How does a small protein hold on to a surface that is oily in the middle and polar around the edge? This is the problem posed by a mostly helical site on the Rho-GAP domain of human StAR-related lipid transfer protein 13, where leucines and alanines lie among glutamines and charged residues. Covering nonpolar groups is generally favorable, but polar groups that lose their water need new partners.

The target sequence is: VPLIVHVQRTGQPLPQSIQQALRYLRSNCLDQVGLFRKSGVKSRIHALRQMNENFPENVNYEDQSAYDVADMVKQFFRDLPEPLFTNKLSETFLHIYQYVSKEQRLQAVQAAILLLADENREVLQTLLCFLNDVVNLVEENQMTPMNLAVCLAPSLFHLNLLKKESSPRVIQKKYATGKPDQKDLNENLAAAQGLAHMIMECDRLF

The starting design, a 66-residue minibinder, is: MLDAIVVRIFRLAVASLKDAGRDGTPAERASIARFRSAFVDWLKRHGDSPLYRYLISTLERYIARL

Structure prediction before any mutation:
């Protein structure tokens, strides 16, 4: 479901379940080692998503694993019809971090953010400010801006991943084409560097 | 390199202003006017070149026509 549809239904771009998940994580879980890095349990995450779909007005995360709730949040962004940064602007965001000098990146990303659709900009602000709160407790949770960015950028940009795929057949098929995907590697690095930068600079972006 | 990115953003801004002028609701037009004016203000703070002056004047014309 696109973000604009949530705005049309409720006046808010994030569904209640995701808003409450971020509040729960902020209030109860910022000290959890490896937040967003450690995996939740897939069956419990599926049950959470089903519960949220069936009872959207009565979402409660009390006693839920921080890692399950964090994975559910990542899945929400992964499952959007287009990346959070939109199809129109994702390449521009990535190109800033590939080609613009470090001294000018803040200026460039400020301009790109002004062009996001309103719902996307609102969600980006909410998410970046939340992730900045996670980074502020790095001494307890061990999550640096770059650590968070590596874990979240694939969901936010819808990246093609050279994940921990152990299937020899999949790997052999990729290399059998004779085209190692250097573009994907460059994009992954730019996305992580860009997201880490935006997390650190969130107060200067909005 | 920054200039190339800024020109790309400018082209997207103009396209969005044209779309809003043609098909936008009053609320959409007001929102786009606000954020494209913010982009104009950004240009004024970050450049003083013939290129930037052209981008600014062009955007101001499209915003005025909403």
């Amino acid at each position: 479901v696109p973000l604009i549809v949530h705005v049309q239904r409720t006046g808010q771009p994030l569904p209640q379940s995701i808003q409450q998940a971020l509040r729960y994580l902020r209030s109860n879980c910022l000290d959890q080692v490896g937040l967003f890095r450690k995996s939740g349990v897939k069956s419990r995450i599926h049950a959470l998503r089903q519960m949220n779909e069936n009872f959207p007005e009565n979402v409660n995360y009390e006693d839920q694993s921080a890692y399950d709730v964090a994975d559910m949040v990542k899945q929400f962004f992964r499952d959007l019809p287009e990346p959070l940064f939109t199809n129109k602007l994702s390449e521009t965001f990535l190109h800033i971090y590939q080609y613009v000098s470090k001294e000018q990146r803040l200026q460039a990303v400020q301009a790109a953010i002004l062009l996001l659709a309103d719902e996307n900009r609102e969600v980006l602000q909410t998410l970046l400010c939340f992730l900045n709160d996670v980074v502020n407790l790095v001494e307890e949770n061990q999550m640096t801006p770059m650590n968070l960015a590596v874990c979240l950028a694939p969901s936010l940009f819808h990246l093609n991943l050279l994940k921990k795929e152990s299937s020899p057949r999949v790997i052999q098929k990729k290399y059998a084409t004779g085209k190692p995907d250097q573009k994907d590697l460059n994009e992954n690095l730019a996305a992580a560097q860009g997201l880490a930068h935006m997390i650190m600079e969130c107060d200067r972006l909005f | 390199m920054l200039d190339a990115i800024v020109v790309r953003i400018f082209r997207l801004a103009v396209a969005s202003l044209k779309d809003a002028g043609r098909d936008g609701t009053p609320a959409e037009r007001a929102s786009i006017a606000r954020f494209r004016s913010a982009f104009v203000d950004w240009l004024k703070r970050h450049g003083d070149s013939p290129l930037y002056r052209y981008l600014i004047s062009t955007l101001e014309r499209y915003i005025a026509r909403l």

The binder meets the site with two helices. The first places L2, I5, R8, I9 and L12 against the target, and the second contributes a face running from S31 to H46. Every structure and outcome here is computed, and none is measured. Each variant is made from, and compared with, the best design so far, called the baseline.

## Variant 1: S31H/R36F

The affinity of S31H/R36F is estimated to be far lower than that of the starting design. In the baseline, binder S31 hydrogen-bonds to target D118, while binder R36 hydrogen-bonds to the backbone of target L114 and rests on L115. The variant cannot be placed reliably on the target. Phenylalanine cannot supply arginine's hydrogen bond, but either replacement could be responsible.

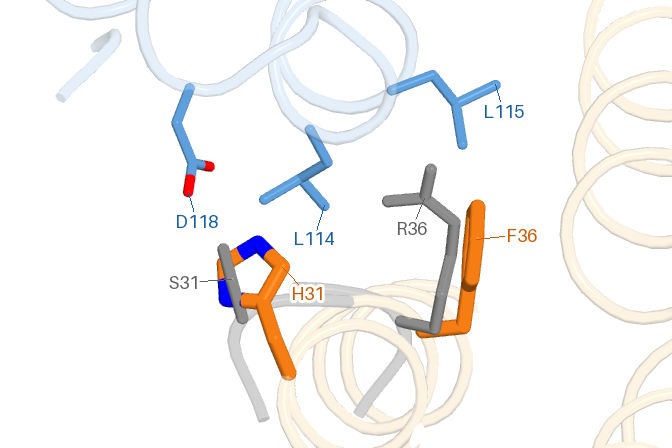
S31H and R36F are shown near target L114, L115 and D118, with old side chains gray, new ones orange and target residues blue. In every panel, a dashed line is a polar contact in that particular model; the text goes by what most predictions agree on, which may be fewer bonds.

## Variant 2: W42V

Under W42V, predicted affinity moves sharply downward. Binder W42, in the second helix, lies against target Q107 and A111 and hydrogen-bonds to the Q107 backbone. With valine, no dependable binding geometry emerges. A small branched side chain presumably replaces neither the broad indole ring nor its NH donor.

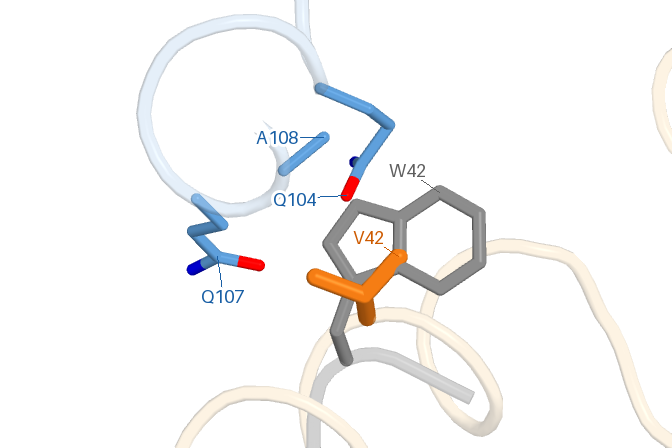
W42V is shown near target Q104, Q107 and A108, with the old binder superimposed on the new pose.

## Variant 3: F35R

With F35R, modelled binding goes up. Binder F35 leans on target R121, whereas the new arginine lies against A117. Two salt bridges appear elsewhere, from binder R8 to target E91 and from binder R34 to target D118. The hydrogen bonds from binder S31 and R36 are lost, and A38 loosens its contact with target L114. The gain may therefore reflect better charge pairing across the interface. F35R becomes the baseline.

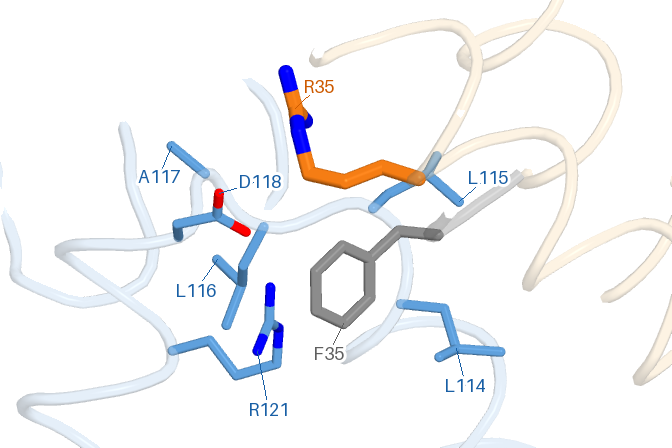
F35R is shown beside target residues L114 through D118 and R121.

## Variant 4: I9L/A38Y

Should the binder carry I9L/A38Y, its affinity is expected to rise slightly. In the first helix, leucine 9 meets the same target residues as isoleucine: T92, A111, A112 and L115. In the second, tyrosine 38 only grazes target L114, as alanine does. Neighboring contacts shift both ways, with binder I5 reaching target T92 and binder R8 losing its salt bridge. Nothing here clearly explains the gain or assigns it to one replacement. Both enter the baseline.

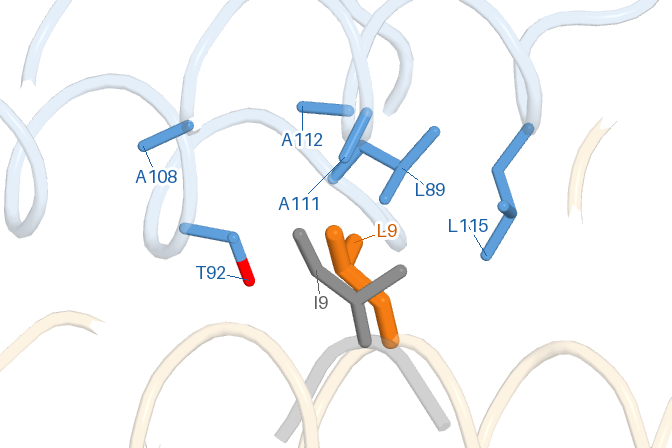
I9L is shown among target L89, T92, A108, A111, A112 and L115.

## Variant 5: W42I

What W42I produces is much weaker predicted binding. In this baseline, binder W42 spans target Q107, A111 and L114, while the isoleucine variant has no trustworthy placement. Isoleucine is strongly hydrophobic, so the result suggests, as valine does, that this position also needs reach and a broad surface.

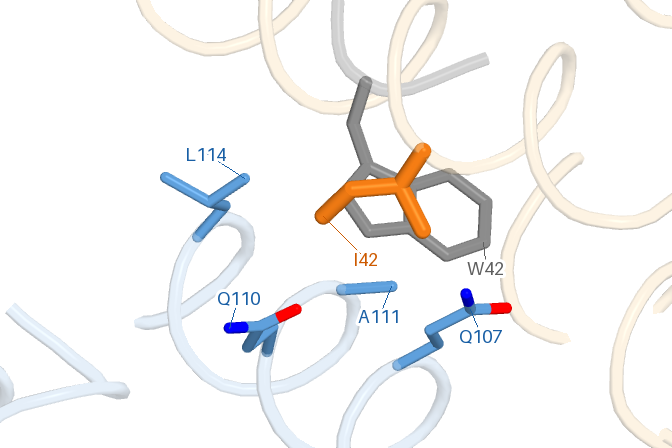
W42I is shown with target Q107, Q110, A111 and L114.

## Variant 6: R8L

The R8L variant is computed to be a slightly worse binder than the baseline. Binder R8 lies along target T92 and H95 and hydrogen-bonds to H95, whereas leucine merely brushes that histidine. A baseline salt bridge between binder R35 and target D118 also disappears. Arginine's length probably helps at this polar edge, though only modestly.

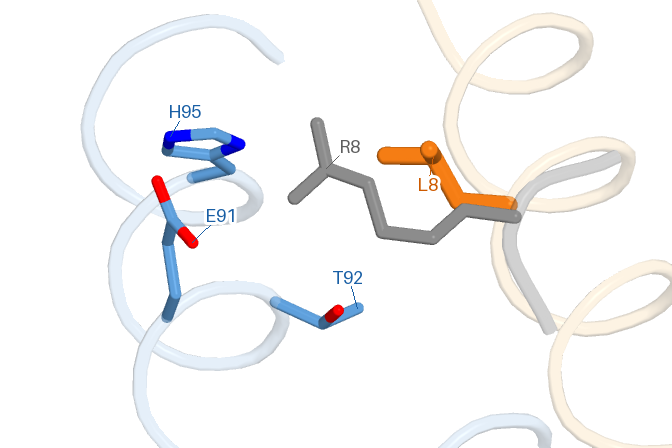
R8L is shown with target E91, T92 and H95.

## Variant 7: A33G/H46N

The affinity of A33G/H46N is estimated to be close to that of the baseline. Binder position 33 has no lasting target contact as either alanine or glycine. At position 46, histidine's packing against target Q107 gives way to a hydrogen bond from asparagine, plausibly an even exchange. Neither replacement is kept.

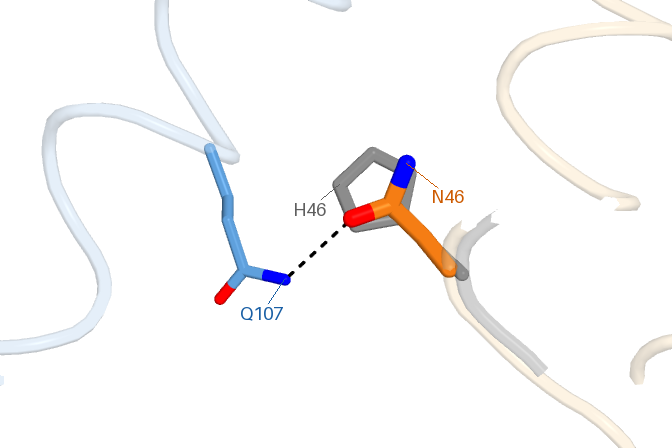
H46N is shown beside target Q107.

## Variant 8: R36W

Under R36W, computed affinity drops steeply. Both arginine and tryptophan rest on target L115. In the first helix, binder L12 shifts from target L89 to K88, while I5 and the nearby terminal M1 reach target V100. These contacts do not account for so large a loss. One possibility is that a bulky, rigid ring at position 36 disturbs the seating of the binder, which would also fit the earlier variant containing R36F.

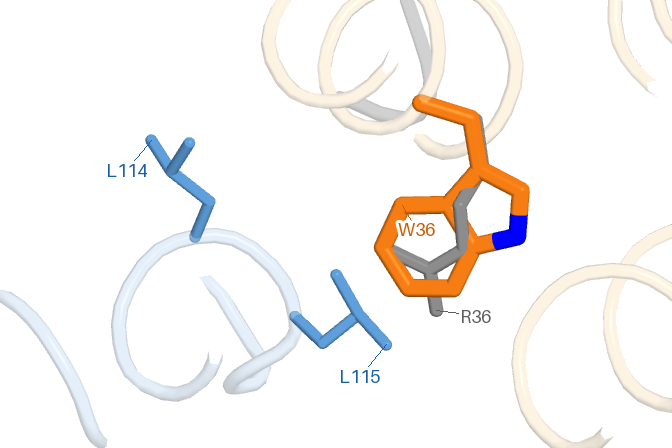
R36W is shown with target L114 and L115.

## Variant 9: H46Q

With H46Q, predicted binding stays about where it is. Like asparagine, glutamine hydrogen-bonds to target Q107 in place of histidine's packing. Binder L2 gains contact with Q107, while binder R35 loses its salt bridge to target D118. An amide seems an acceptable partner for the target's glutamine but brings no clear advantage, so the baseline stands.

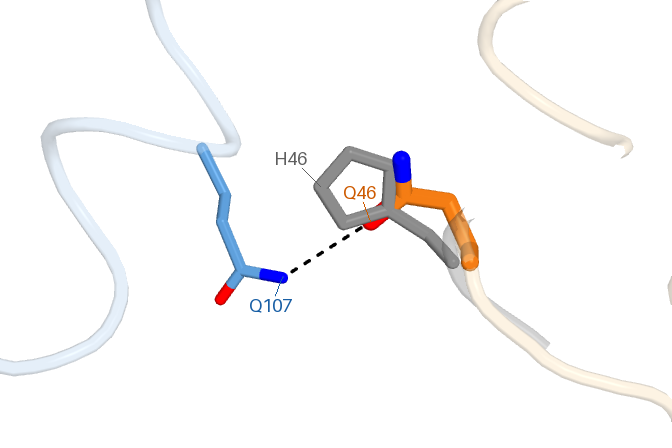
H46Q is shown beside target Q107.

## Variant 10: L2S/H46D

Should the binder carry L2S/H46D, its affinity is expected to fall a long way. Binder L2 sits against target Q104 and A108, but serine hardly reaches Q104. Aspartate 46 likewise keeps little of histidine's contact with target Q107. Binder M1 moves onto these target residues, and I5 loses its hold on target T92, H95 and I96. Shortening residue 2 may unseat the start of the first helix, although the new negative charge could also contribute.

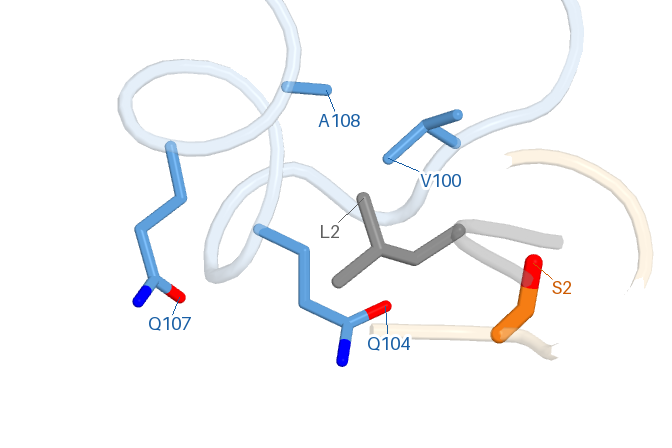
L2S is shown with target V100, Q104, Q107 and A108.

## Variant 11: R8M/H46N

The R8M/H46N variant is predicted to be about as good a binder as the baseline. Methionine skims target T92 and H95 without arginine's hydrogen bond, and asparagine again bonds to target Q107. Binder L2 and I5 add contacts with target Q107 and V100, respectively. The R8 hydrogen bond thus appears dispensable, at least in this pairing. The baseline is unchanged.

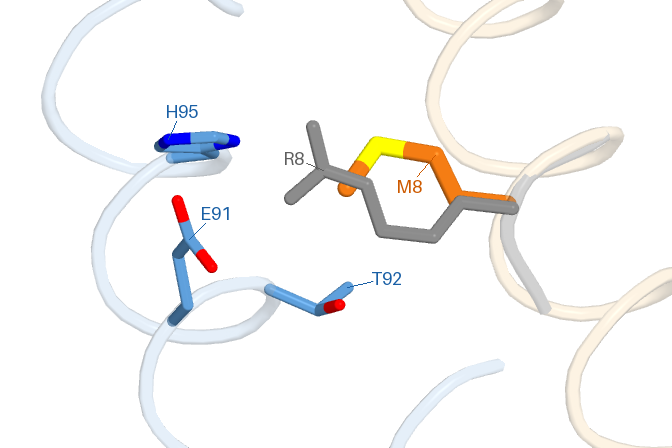
R8M is shown with target E91, T92 and H95.

## Variant 12: R8S/R35H

The affinity of R8S/R35H is estimated to be far below that of the baseline. Serine 8 gives up target H95 and retains only a faint contact with T92. Histidine 35 hydrogen-bonds to target D118 and R121, but the salt bridges from binder R35 and R34 to D118 are both gone. Weakening two polar edges together may explain the size of the loss, which cannot be divided between the replacements.

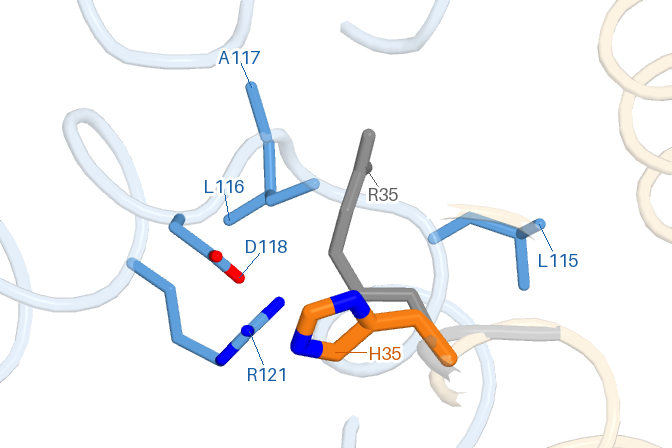
R35H is shown with target L115 through D118 and R121.

## Variant 13: L2Q

Under L2Q, modelled affinity moves downward. Leucine's packing on target Q104 and A108 is exchanged for hydrogen bonds, one to the backbone of target Y99 and one from the binder's backbone to Q104. Binder R8 regains its salt bridge to target E91 but loses its bond to H95, and binder I5 leaves target T92 and H95. The added polar contacts apparently fail to repay the lost nonpolar fit.

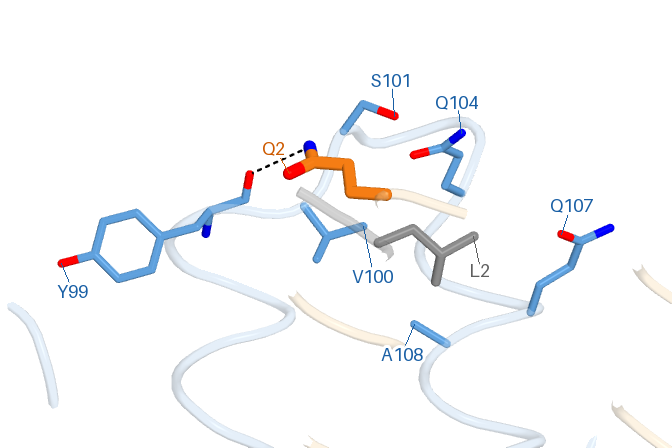
L2Q is shown with target Y99, V100, S101, Q104, Q107 and A108.

## Variant 14: S16E/R36A

What S16E/R36A produces is tighter predicted binding. Binder S16, in the first helix, has no steady partner, and glutamate only just reaches the positively charged target K88. Alanine 36 touches target L115 less than arginine does. However, binder A13 now meets L115, R35 hydrogen-bonds to its backbone, and S31 recovers its bond to target D118. A small residue at 36 may let both helices settle around L115, but neither replacement is tested alone. Both join the baseline.

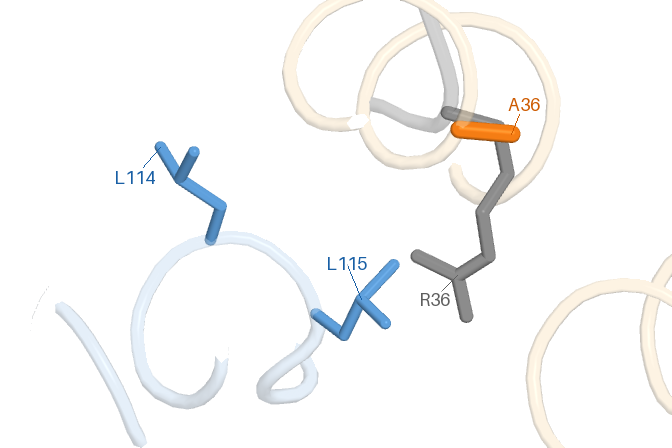
R36A is shown with target L114 and L115.

## Variant 15: R34N

The R34N variant is computed to bind about as well as the baseline. Binder R34 forms a salt bridge with target D118, whereas asparagine makes no persistent contact. This ion pair may be worth little, perhaps because water competes for both charges and binder S31 already partners D118. The replacement is not carried forward.

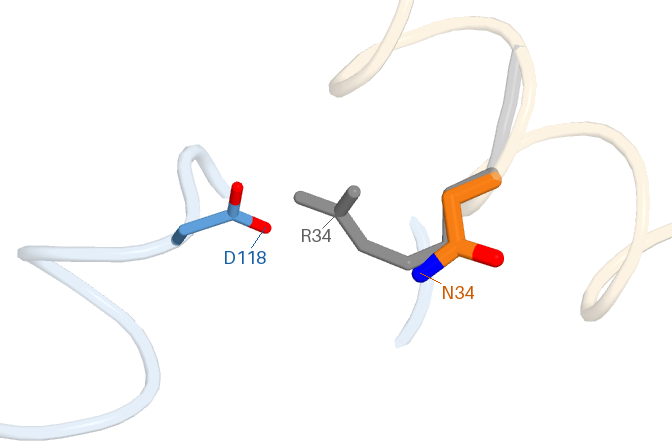
R34N is shown beside target D118.

## Variant 16: L9M/W42F

Should the binder carry L9M/W42F, its affinity is expected to fall. Methionine 9 keeps leucine's contacts with target T92, A111, A112 and L115. Phenylalanine 42 still covers target Q107, A111 and L114 but cannot donate tryptophan's hydrogen bond to the Q107 backbone. Elsewhere, binder E16 gains a salt bridge to target K88, while binder R8 and S31 lose hydrogen bonds and A13 leaves target L115. The missing indole is a plausible cause, although methionine may share the responsibility.

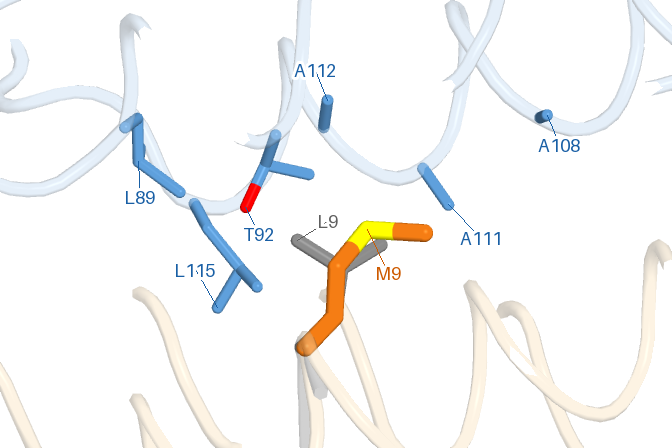
L9M is shown among target L89, T92, A108, A111, A112 and L115.

## What the predictions favor

The best design overall is variant 14, which carries I9L/S16E/F35R/R36A/A38Y and is predicted to bind far better than the start, with a confidently modelled interface.

Its sequence is: MLDAIVVRLFRLAVAELKDAGRDGTPAERASIARRASYFVDWLKRHGDSPLYRYLISTLERYIARL

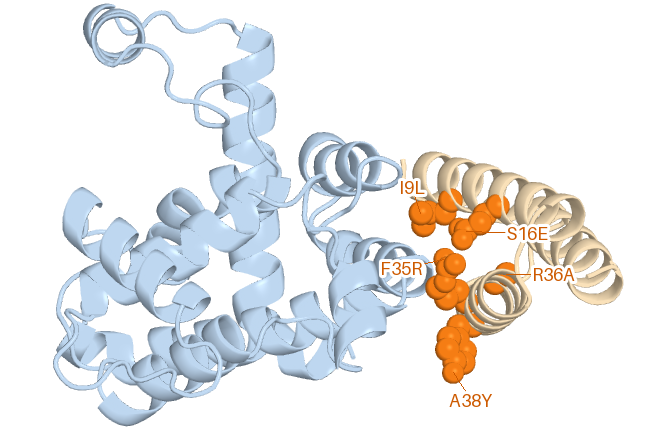
The whole complex is shown with the target pale blue, the binder pale orange and side chains that differ from the start as orange spheres.

The predictions favor a nonpolar core built from both binder helices. L2 covers target Q104 and A108, I5 meets T92, H95 and I96, and L9 and F39 gather around A111 and L115. Binder position 42 does best with tryptophan, which combines a broad ring with a hydrogen bond to the target's Q107 backbone.

Toward the edge, arginine is preferred at binder position 35, beside target L115 through D118, and a small alanine at 36 is favored in combination with glutamate at 16. Other binder positions are more forgiving: 46 accepts histidine or a neutral amide, 34 can give up its salt bridge, and 8 seems to suit a long, flexible side chain.

The same predictions argue against small branched residues at 42, polar residues at 2 and bulky aromatics at 36. They also caution against shortening the arginines at 8 and 35 together. Above all, they favor preserving the fit of the core, since new hydrogen bonds and salt bridges do not reliably make up for disturbing it.